# Changing a nanobody against a DUF559 domain-containing protein

Target, a DUF559 domain-containing protein from Pseudomonadota: MNQSTERARALRRHQTAAEATLWRVLRGRGLNGYKFRRQWPIDGFVADLACVEAGLVVEVDGATHGRPAEQRRDAERSAALARCGFEVLRVTNADVLRNLDGVRETILAAIERRVTL

Starting nanobody, numbered sequentially along the chain: EVQLVESGGGLVQAGGSLRLSCVASGIIVSKVAMAWYRQPPGNERDWVATIVGGNTDYADSVKGRFTVSRDNAKNTLYLQMNSLEPEDTATYYCWDFKRRIWGQGTLVTVSS

Folding the sequences together gives this model.
């Protein structure tokens, strides 16, 4: 069995679990009453999580060694969002699964920087 | 320099409609994320709606009644407000996410 194939399957499982874990605490206005959208479409991209009021996209980054094409698409997405004034906040699968409170605080701080102006 | 100029506010009866305009200069409205906010008398600003690319989102209190749109030829952002309620009374501002600036505001008063 190919170790690369097993590693890829494990990474996908952690990414799915991390996204679900984060959504569970963000849904229903669970972070200080802010509304999040899951899988929100924007100009040919689909954001994992978006707080549209704050112009903030949260991406759960599961690939520490992603393929060059995936890295290029991620960079293009971030640049397109930045050009229109949205911010992309990337969090790792590991932080979501092991330090969820820290992730929540980071997201909240980003939102509050953007809405207090 | 970027400027946003809101207009179209006024006095309207409950159940009525208004269309607000935000004429922009120094930016291209189709290329940035834009929003409408409102500030009820004596209260803080509340988010109303956002438009970015071809996508929109709305505060729950206005969903189904308000529509945000753009006219790229006129470089203008619109807010169509239907089924207005006294709670919609506020000064309405447009917002540019990229430059993080407000317009001067336009007052909407909804009488019961």
């Amino acid at each position: 069995m190919n170790q690369s194939t097993e590693r890829a399957r494990a990474l996908r499982r952690h990414q799915t679990a991390a996204e679900a874990t984060l959504w569970r605490v963000l849904r229903g206005r669970g972070l200080n009453g802010y509304k999040f959208r899951r899988q929100w479409p924007i100009d040919g991209f689909v954001a994992d999580l978006a707080c549209v009021e704050a112009g903030l996209v949260v991406e759960v980054d599961g690939a520490t060694h992603g393929r060059p094409a995936e890295q290029r698409r991620d960079a293009e997405r971030s640049a397109a969002l930045a050009r229109c004034g949205f911010e992309v906040l990337r969090v790792t699968n590991a932080d979501v699964l092991r330090n969820l409170d820290g992730v929540r605080e980071t997201i909240l701080a980003a939102i509050e920087r953007r809405v207090t102006l | 320099e970027v400027q946003l100029v809101e207009s179209g506010g006024g006095l309207v009866q409950a159940g009525g409609s208004l269309r607000l305009s935000c004429v922009a200069s120094g930016i291209i409205v189709s290329k940035v994320a834009m929003a409408w906010y409102r500030q009820p008398p004596g209260n803080e600003r509340d988010w109303v709606a956002t438009i970015v690319g071809g996508n929109t989102d709305y505060a729950d209190s206005v969903k189904g009644r308000f529509t945000v749109s753009r006219d790229n030829a006129k470089n203008t952002l619109y807010l169509q407000m239907n089924s207005l309620e006294p709670e919609d009374t506020a000064t309405y501002y447009c917002w540019d996410f990229k430059r993080r600036i407000w317009g001067q505001g336009t007052l909407v008063t909804v009488s019961s």

All structures and binding effects described here were computed, and none was tested by experiment.

## Val32 to Thr and Ala33 to Pro

Changing Val32 to Thr and Ala33 to Pro in the nanobody's CDR1 sent computed binding far down. Val32 had only grazed the target, but Ala33 had touched target Phe86 and made a backbone hydrogen bond with target Cys84. Proline lacks an amide hydrogen and restricts the backbone, so it may have disrupted that pairing. No reliable complex emerged, and neither change was isolated.

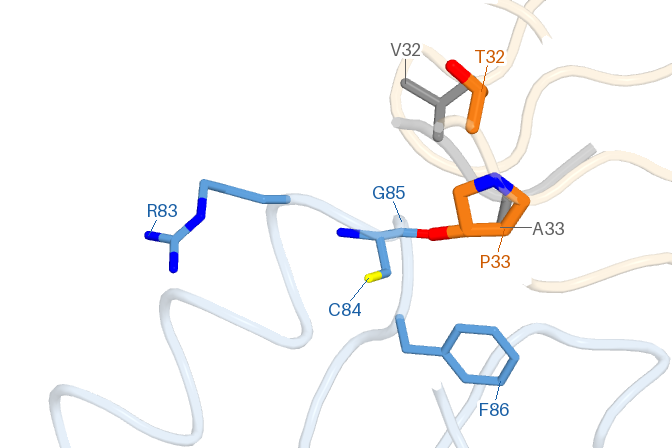
Val32 to Thr and Ala33 to Pro near target Cys84 and Phe86, with old side chains gray, new ones orange and target residues blue. Dashes in these pictures mark polar contacts in a single prediction; a bond that most other predictions lack is treated as absent in the text.

## Asn55 to Tyr

With Asn55 changed to Tyr in CDR2, the modelled interaction got weaker. Asn55 had rested against target Trp40 and hydrogen-bonded to the backbone of target Pro41. Tyrosine lost both interactions and lay against Pro41 and Ile42 instead, apparently a poor exchange for a compact polar group.

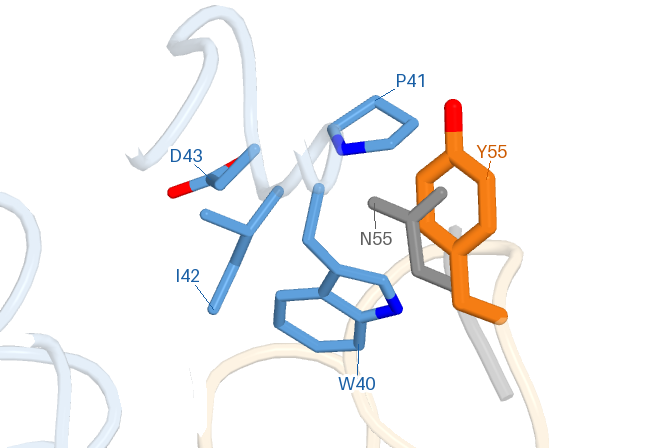
Asn55 to Tyr beside target Trp40, Pro41 and Ile42.

## Asn55 to Tyr and Arg100 to Tyr

Combining Asn55 to Tyr with Arg100 to Tyr was predicted to be strongly deleterious. In CDR3, Arg100 had hydrogen-bonded to the backbone of target Arg113 and Arg114 and touched Leu117, despite the nearby like charge. This mutant could not be placed with confidence. Since Tyr55 alone had cost less, replacing Arg100 probably added to the damage.

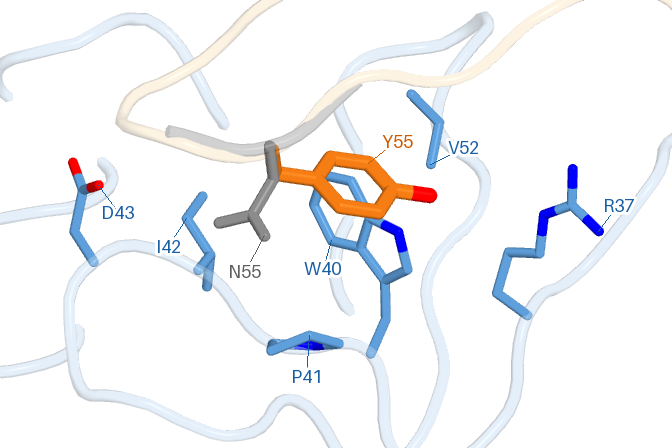
Asn55 to Tyr near target Trp40 and Pro41, laid onto the parent's pose.

## Val52 to Leu and Phe97 to Pro

The mutant carrying Val52 to Leu and Phe97 to Pro was much less likely to bind, by the model. In CDR2, Val52 had nestled among target Trp40, Ile42, Cys84 and Phe86, while Phe97 in CDR3 had covered target Glu53, Gly55 and Gly85. Leucine might have crowded the first site, or proline uncovered the second, but the uncertain structure could not distinguish these explanations.

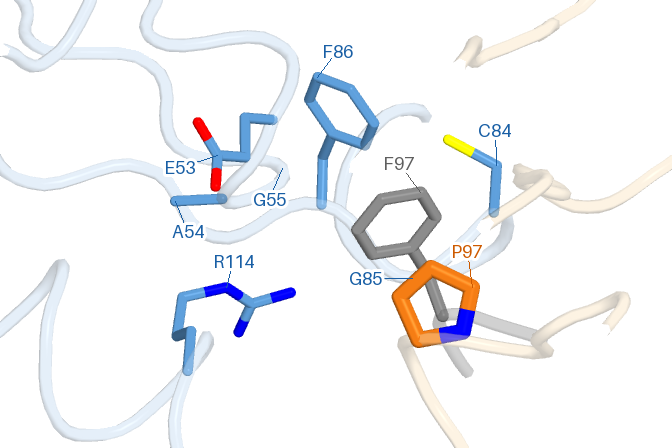
Phe97 to Pro near target Glu53, Gly55 and Gly85, laid onto the parent's pose.

## Lys98 to Arg

Lys98 to Arg, in CDR3, was predicted to be neutral. Arginine kept lysine's hydrogen bond to the backbone of target Arg83, though it no longer lay against that residue. Either long, basic side chain could evidently serve as the donor. The starting design remained the parent sequence.

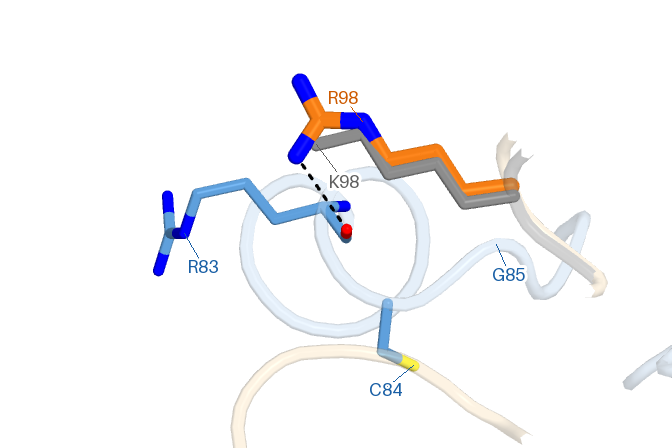
Lys98 to Arg beside target Arg83.

## Asn55 to Ser

Computed binding went up when Asn55 was changed to Ser. Like asparagine, serine touched target Trp40 and hydrogen-bonded to the backbone of target Pro41. Elsewhere, binder Arg45 replaced Arg100 against target Leu117. The smaller side chain may have made the same bond more comfortably, although the contacts did not clearly explain the gain. This mutant became the parent sequence.

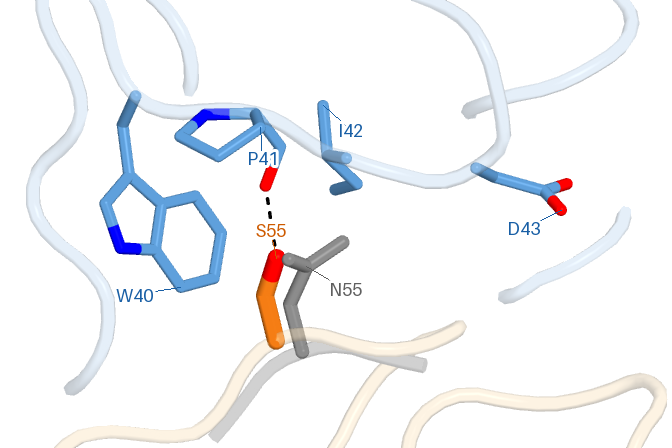
Asn55 to Ser beside target Trp40 and Pro41.

## Lys31 to Arg and Ser55 to Gly

Lys31 to Arg together with Ser55 to Gly gave a mutant predicted to bind more weakly. In CDR1, either residue at position 31 merely brushed target Arg83 and Cys84. Glycine, having no side chain, lost the hydrogen bond to target Pro41 and most of the contact with Trp40, making it the likelier cause.

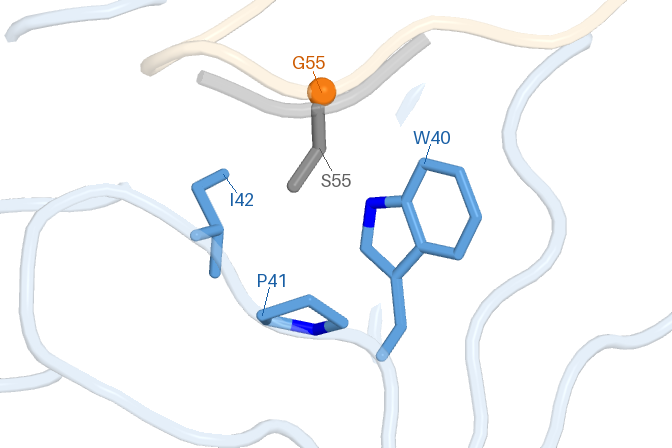
Ser55 to Gly near target Trp40 and Pro41.

## Val52 to Met

Changing the binder's Val52 to Met weakened the modelled interaction. Methionine still reached target Ile42, Cys84 and Phe86 but lost Trp40, and binder Lys98 no longer leaned on target Arg83. Hydrophobicity alone seemed insufficient here, with short, branched valine fitting better than a long, flexible chain.

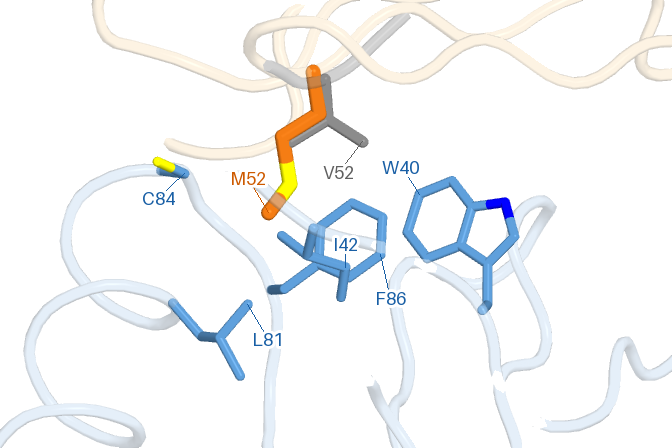
Val52 to Met among target Trp40, Ile42, Cys84 and Phe86.

## Phe97 to Trp and Lys98 to Arg

The pair Phe97 to Trp and Lys98 to Arg was predicted to be beneficial. Tryptophan kept phenylalanine's contacts with target Gly55 and Gly85, gave up Phe86, and reached Ala54 and Arg114. Glycines leave backbone exposed, which a broad, flat ring can cover well. Arg98 preserved lysine's interactions with target Arg83 and had been neutral alone earlier, so tryptophan probably supplied the gain. Both changes entered the parent sequence.

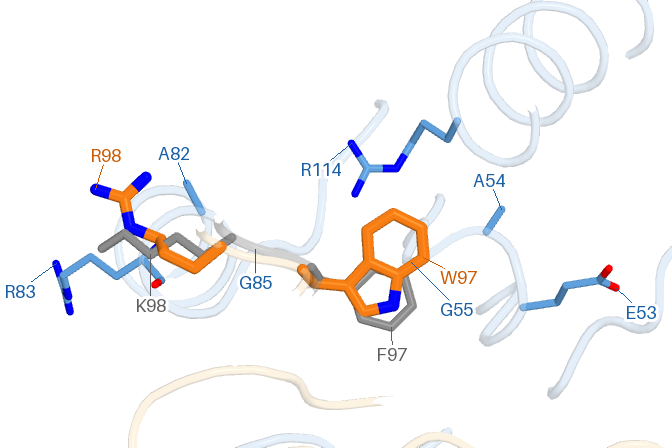
Phe97 to Trp and Lys98 to Arg near target Ala54, Gly55, Arg83, Gly85 and Arg114.

## Lys31 to Glu

Lys31 to Glu left computed binding about the same. Glutamate, like lysine, only skimmed target Arg83 and Cys84, and it formed no salt bridge. Reversing a charge apparently mattered little at this edge of the interface, and the parent sequence kept Lys31.

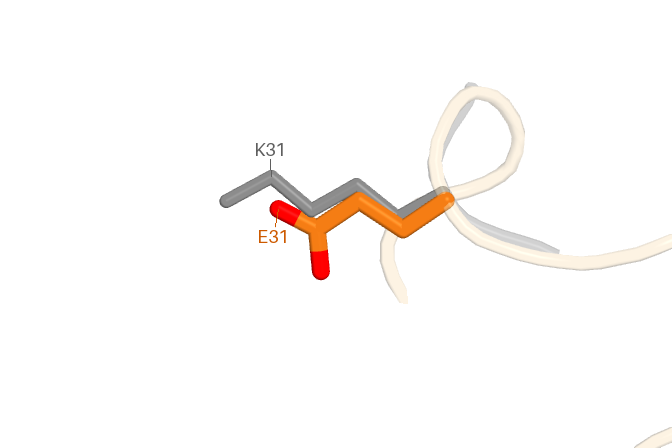
Lys31 to Glu, with no target residue near enough to draw.

## Thr50 to Lys and Arg100 to Tyr

With Thr50 changed to Lys and Arg100 to Tyr, the nanobody was far less likely to bind, by the model. Thr50 in CDR2 had sat against the target's Val52, where a long, charged side chain might fit badly. Arg100 by then retained only a like-charge approach to target Arg114. No dependable pose was obtained, and either change could have been responsible.

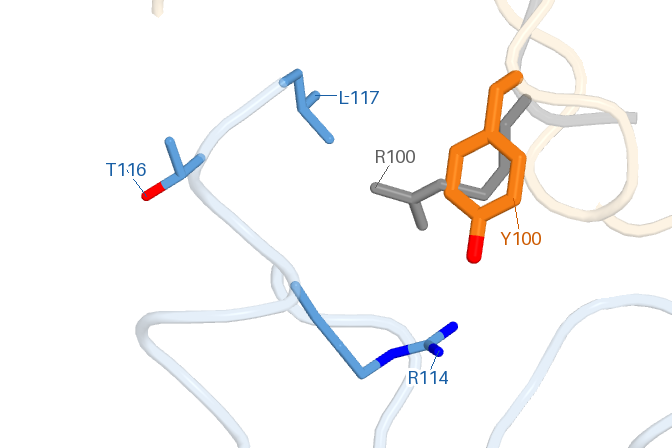
Arg100 to Tyr near target Arg114 and Leu117, laid onto the parent's pose.

## Met34 to Ile and Tyr58 to Gly

Met34 to Ile in CDR1 and Tyr58 to Gly in CDR2 together strengthened the modelled interaction. Neither original residue had touched the target consistently, nor did Ile34. Gly58, however, made a backbone hydrogen bond to target Lys35, and neighboring binder Asp57 settled against target Arg37. Glycine's flexibility may have let the backbone approach this basic patch, though an indirect contribution from Ile34 remained possible. Both changes were carried forward.

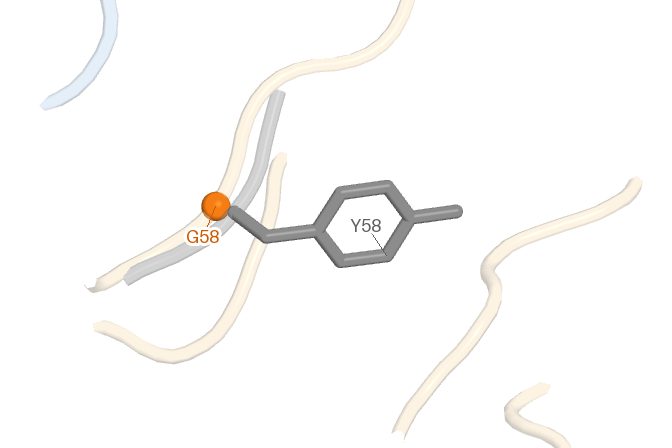
Tyr58 to Gly, with no target residue near enough to draw.

## Gly53 to Asp and Gly58 to His

Computed binding fell sharply with Gly53 to Asp and Gly58 to His, both in CDR2. These glycines had hydrogen-bonded through their backbones to target Asp43 and Lys35, respectively. The mutant's placement was uncertain, but added side chains could have obstructed either approach, and Asp53 would have brought a negative charge near Asp43.

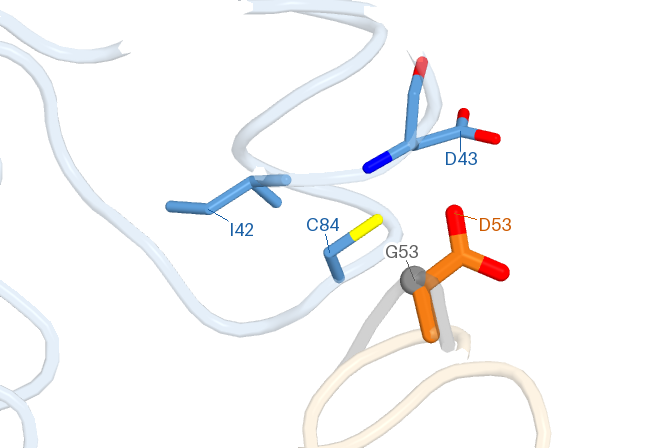
Gly53 to Asp near target Ile42, Asp43 and Cys84.

## Ser55 to Asn and Trp97 to Phe

Returning Ser55 to Asn and Trp97 to Phe was predicted to be deleterious. Asparagine made the same contacts as serine. Phenylalanine still covered target Gly55 and Gly85 and picked up Glu53, but lost tryptophan's reach to Ala54, Arg114 and Leu117. The result agreed with the earlier gains at both positions without separating their effects.

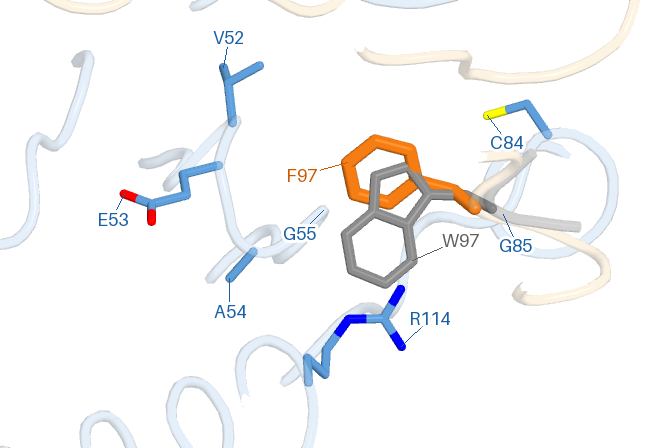
Trp97 to Phe near target Glu53, Ala54, Gly55, Gly85 and Arg114.

## Gly58 to Tyr and Trp97 to Phe

The modelled interaction also got weaker on reverting Gly58 to Tyr and Trp97 to Phe. Tyr58 lost the backbone bond to target Lys35, and Phe97 touched only target Gly55 and Gly85. Ile34 was still present, so it did not make up for the two reversions.

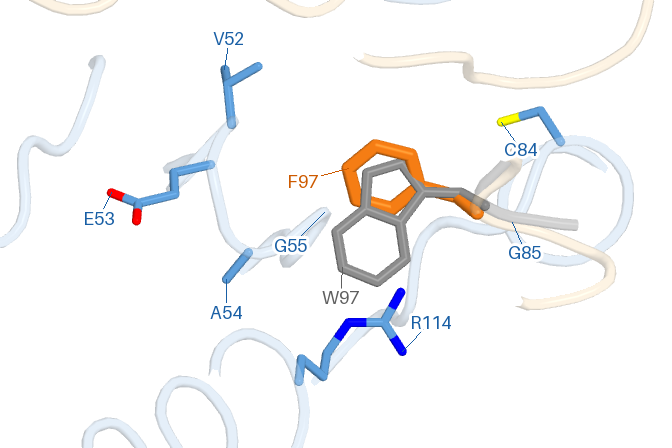
Trp97 to Phe near target Ala54, Gly55, Gly85 and Arg114.

## Lys31 to Tyr and Gly58 to Phe

A mutant with Lys31 to Tyr and Gly58 to Phe was predicted to bind much more weakly, and it had no trustworthy pose. Lys31 had hardly met the target, whereas Gly58 had bonded to target Lys35. A ring at position 58 may have hindered that bond, but earlier designs had formed complexes with tyrosine there, so this alone did not explain so large a loss.

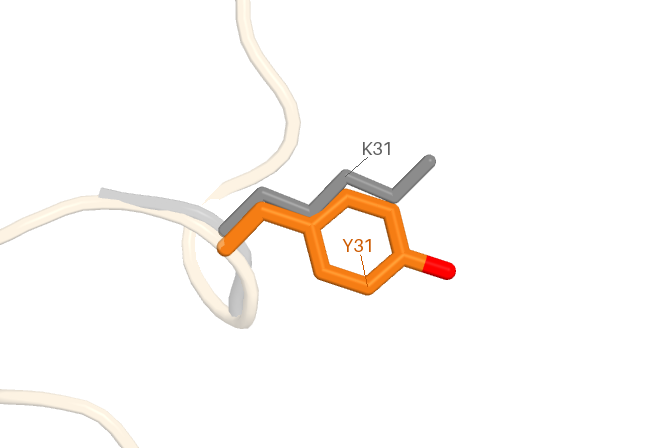
Lys31 to Tyr laid onto the parent's pose, with no target residue near enough to draw.

## Asp57 to Gln

The single change Asp57 to Gln, in CDR2, drove computed binding far down. Aspartate had formed salt bridges with target Lys35 and Arg37 and touched the target's Val52. Glutamine is longer and uncharged, so it could not replace those ionic interactions, and the model found no convincing complex. The negative charge was probably central to holding this patch.

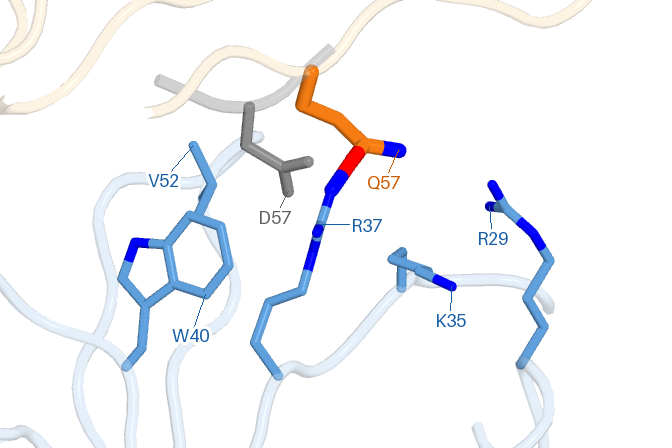
Asp57 to Gln near target Lys35, Arg37 and Val52.

## Val52 to Ser and Ser55 to Gly

Val52 to Ser with Ser55 to Gly made the nanobody less likely to bind, by the model. Of valine's target partners, Ser52 kept only Phe86, while Gly55 lost the bond to target Pro41 and only grazed Trp40. Binder Arg98 also lost its hydrogen bond to target Arg83. Shrinking both side chains probably left the hydrophobic patch underfilled.

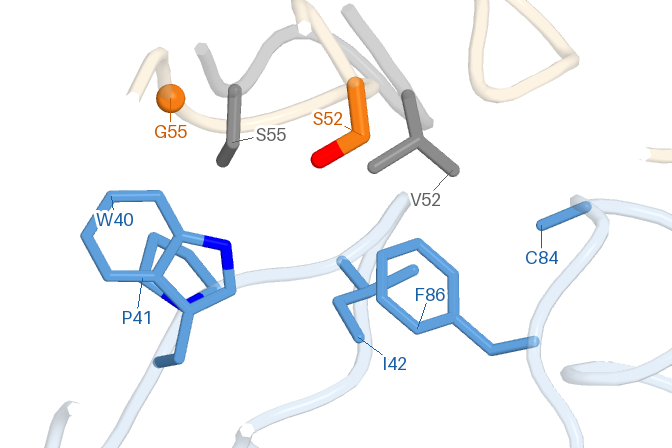
Val52 to Ser and Ser55 to Gly near target Trp40, Pro41, Ile42 and Phe86.

## Gly53 to His and Ser55 to Tyr

Gly53 to His combined with Ser55 to Tyr was predicted to be severely deleterious. His53 pressed against target Asp43 and Cys84, but glycine's backbone bond to Asp43 was gone. Tyr55 touched target Trp40 and Pro41 without serine's hydrogen bond. Contact from bulky rings apparently could not compensate for the lost bonds.

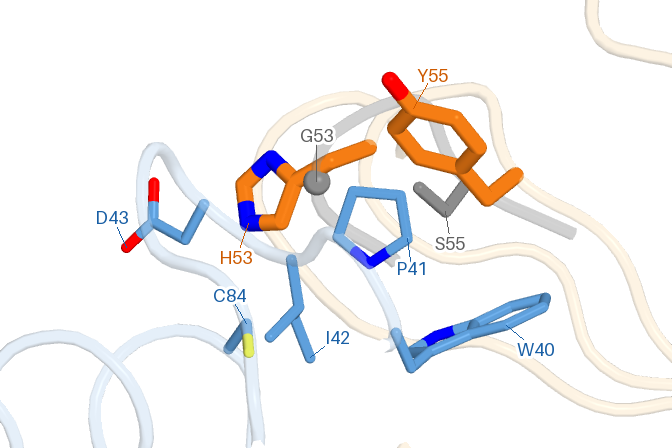
Gly53 to His and Ser55 to Tyr near target Trp40, Pro41, Asp43 and Cys84.

## The resulting design and the target's preferences

The best design carried Met34 to Ile, Asn55 to Ser, Tyr58 to Gly, Phe97 to Trp and Lys98 to Arg. It had a confidently modelled interface and was predicted to bind much more tightly than the starting nanobody.

Final sequence: EVQLVESGGGLVQAGGSLRLSCVASGIIVSKVAIAWYRQPPGNERDWVATIVGGSTDGADSVKGRFTVSRDNAKNTLYLQMNSLEPEDTATYYCWDWRRRIWGQGTLVTVSS

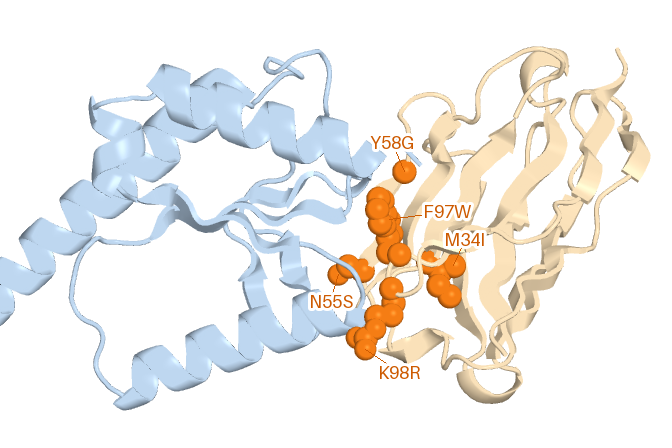
The final complex, with the target pale blue, the binder pale orange and the changed side chains as orange spheres.

The predictions favored negative charge facing the target's basic patch. Binder Asp57 paired with target Lys35 and Arg37, and framework Asp60, which was never varied, paired with Arg29 and Lys35.

They also favored hydrophobic side chains of matching shape: compact valine at binder position 52, among target Trp40, Ile42, Cys84 and Phe86, and probably broad tryptophan at 97, over target Ala54, Gly55 and Gly85.

Where hydrogen bonds involved a backbone, small binder residues fared best. Serine at 55 reached target Pro41, while Ala33, Gly53 and Gly58 bonded to target Cys84, Asp43 and Lys35, although these last positions were only changed in pairs. Position 98 accepted lysine or arginine as a donor to target Arg83, and position 31 tolerated either charge.

The predictions argued against neutralizing binder Asp57, lengthening Val52 or placing tyrosine at 55. On the less certain evidence of paired changes, they also disfavored proline at 33 or 97, lysine at 50, serine at 52, glycine at 55, tyrosine at 100, and bulky or acidic replacements for Gly53, along with rings in place of Gly58.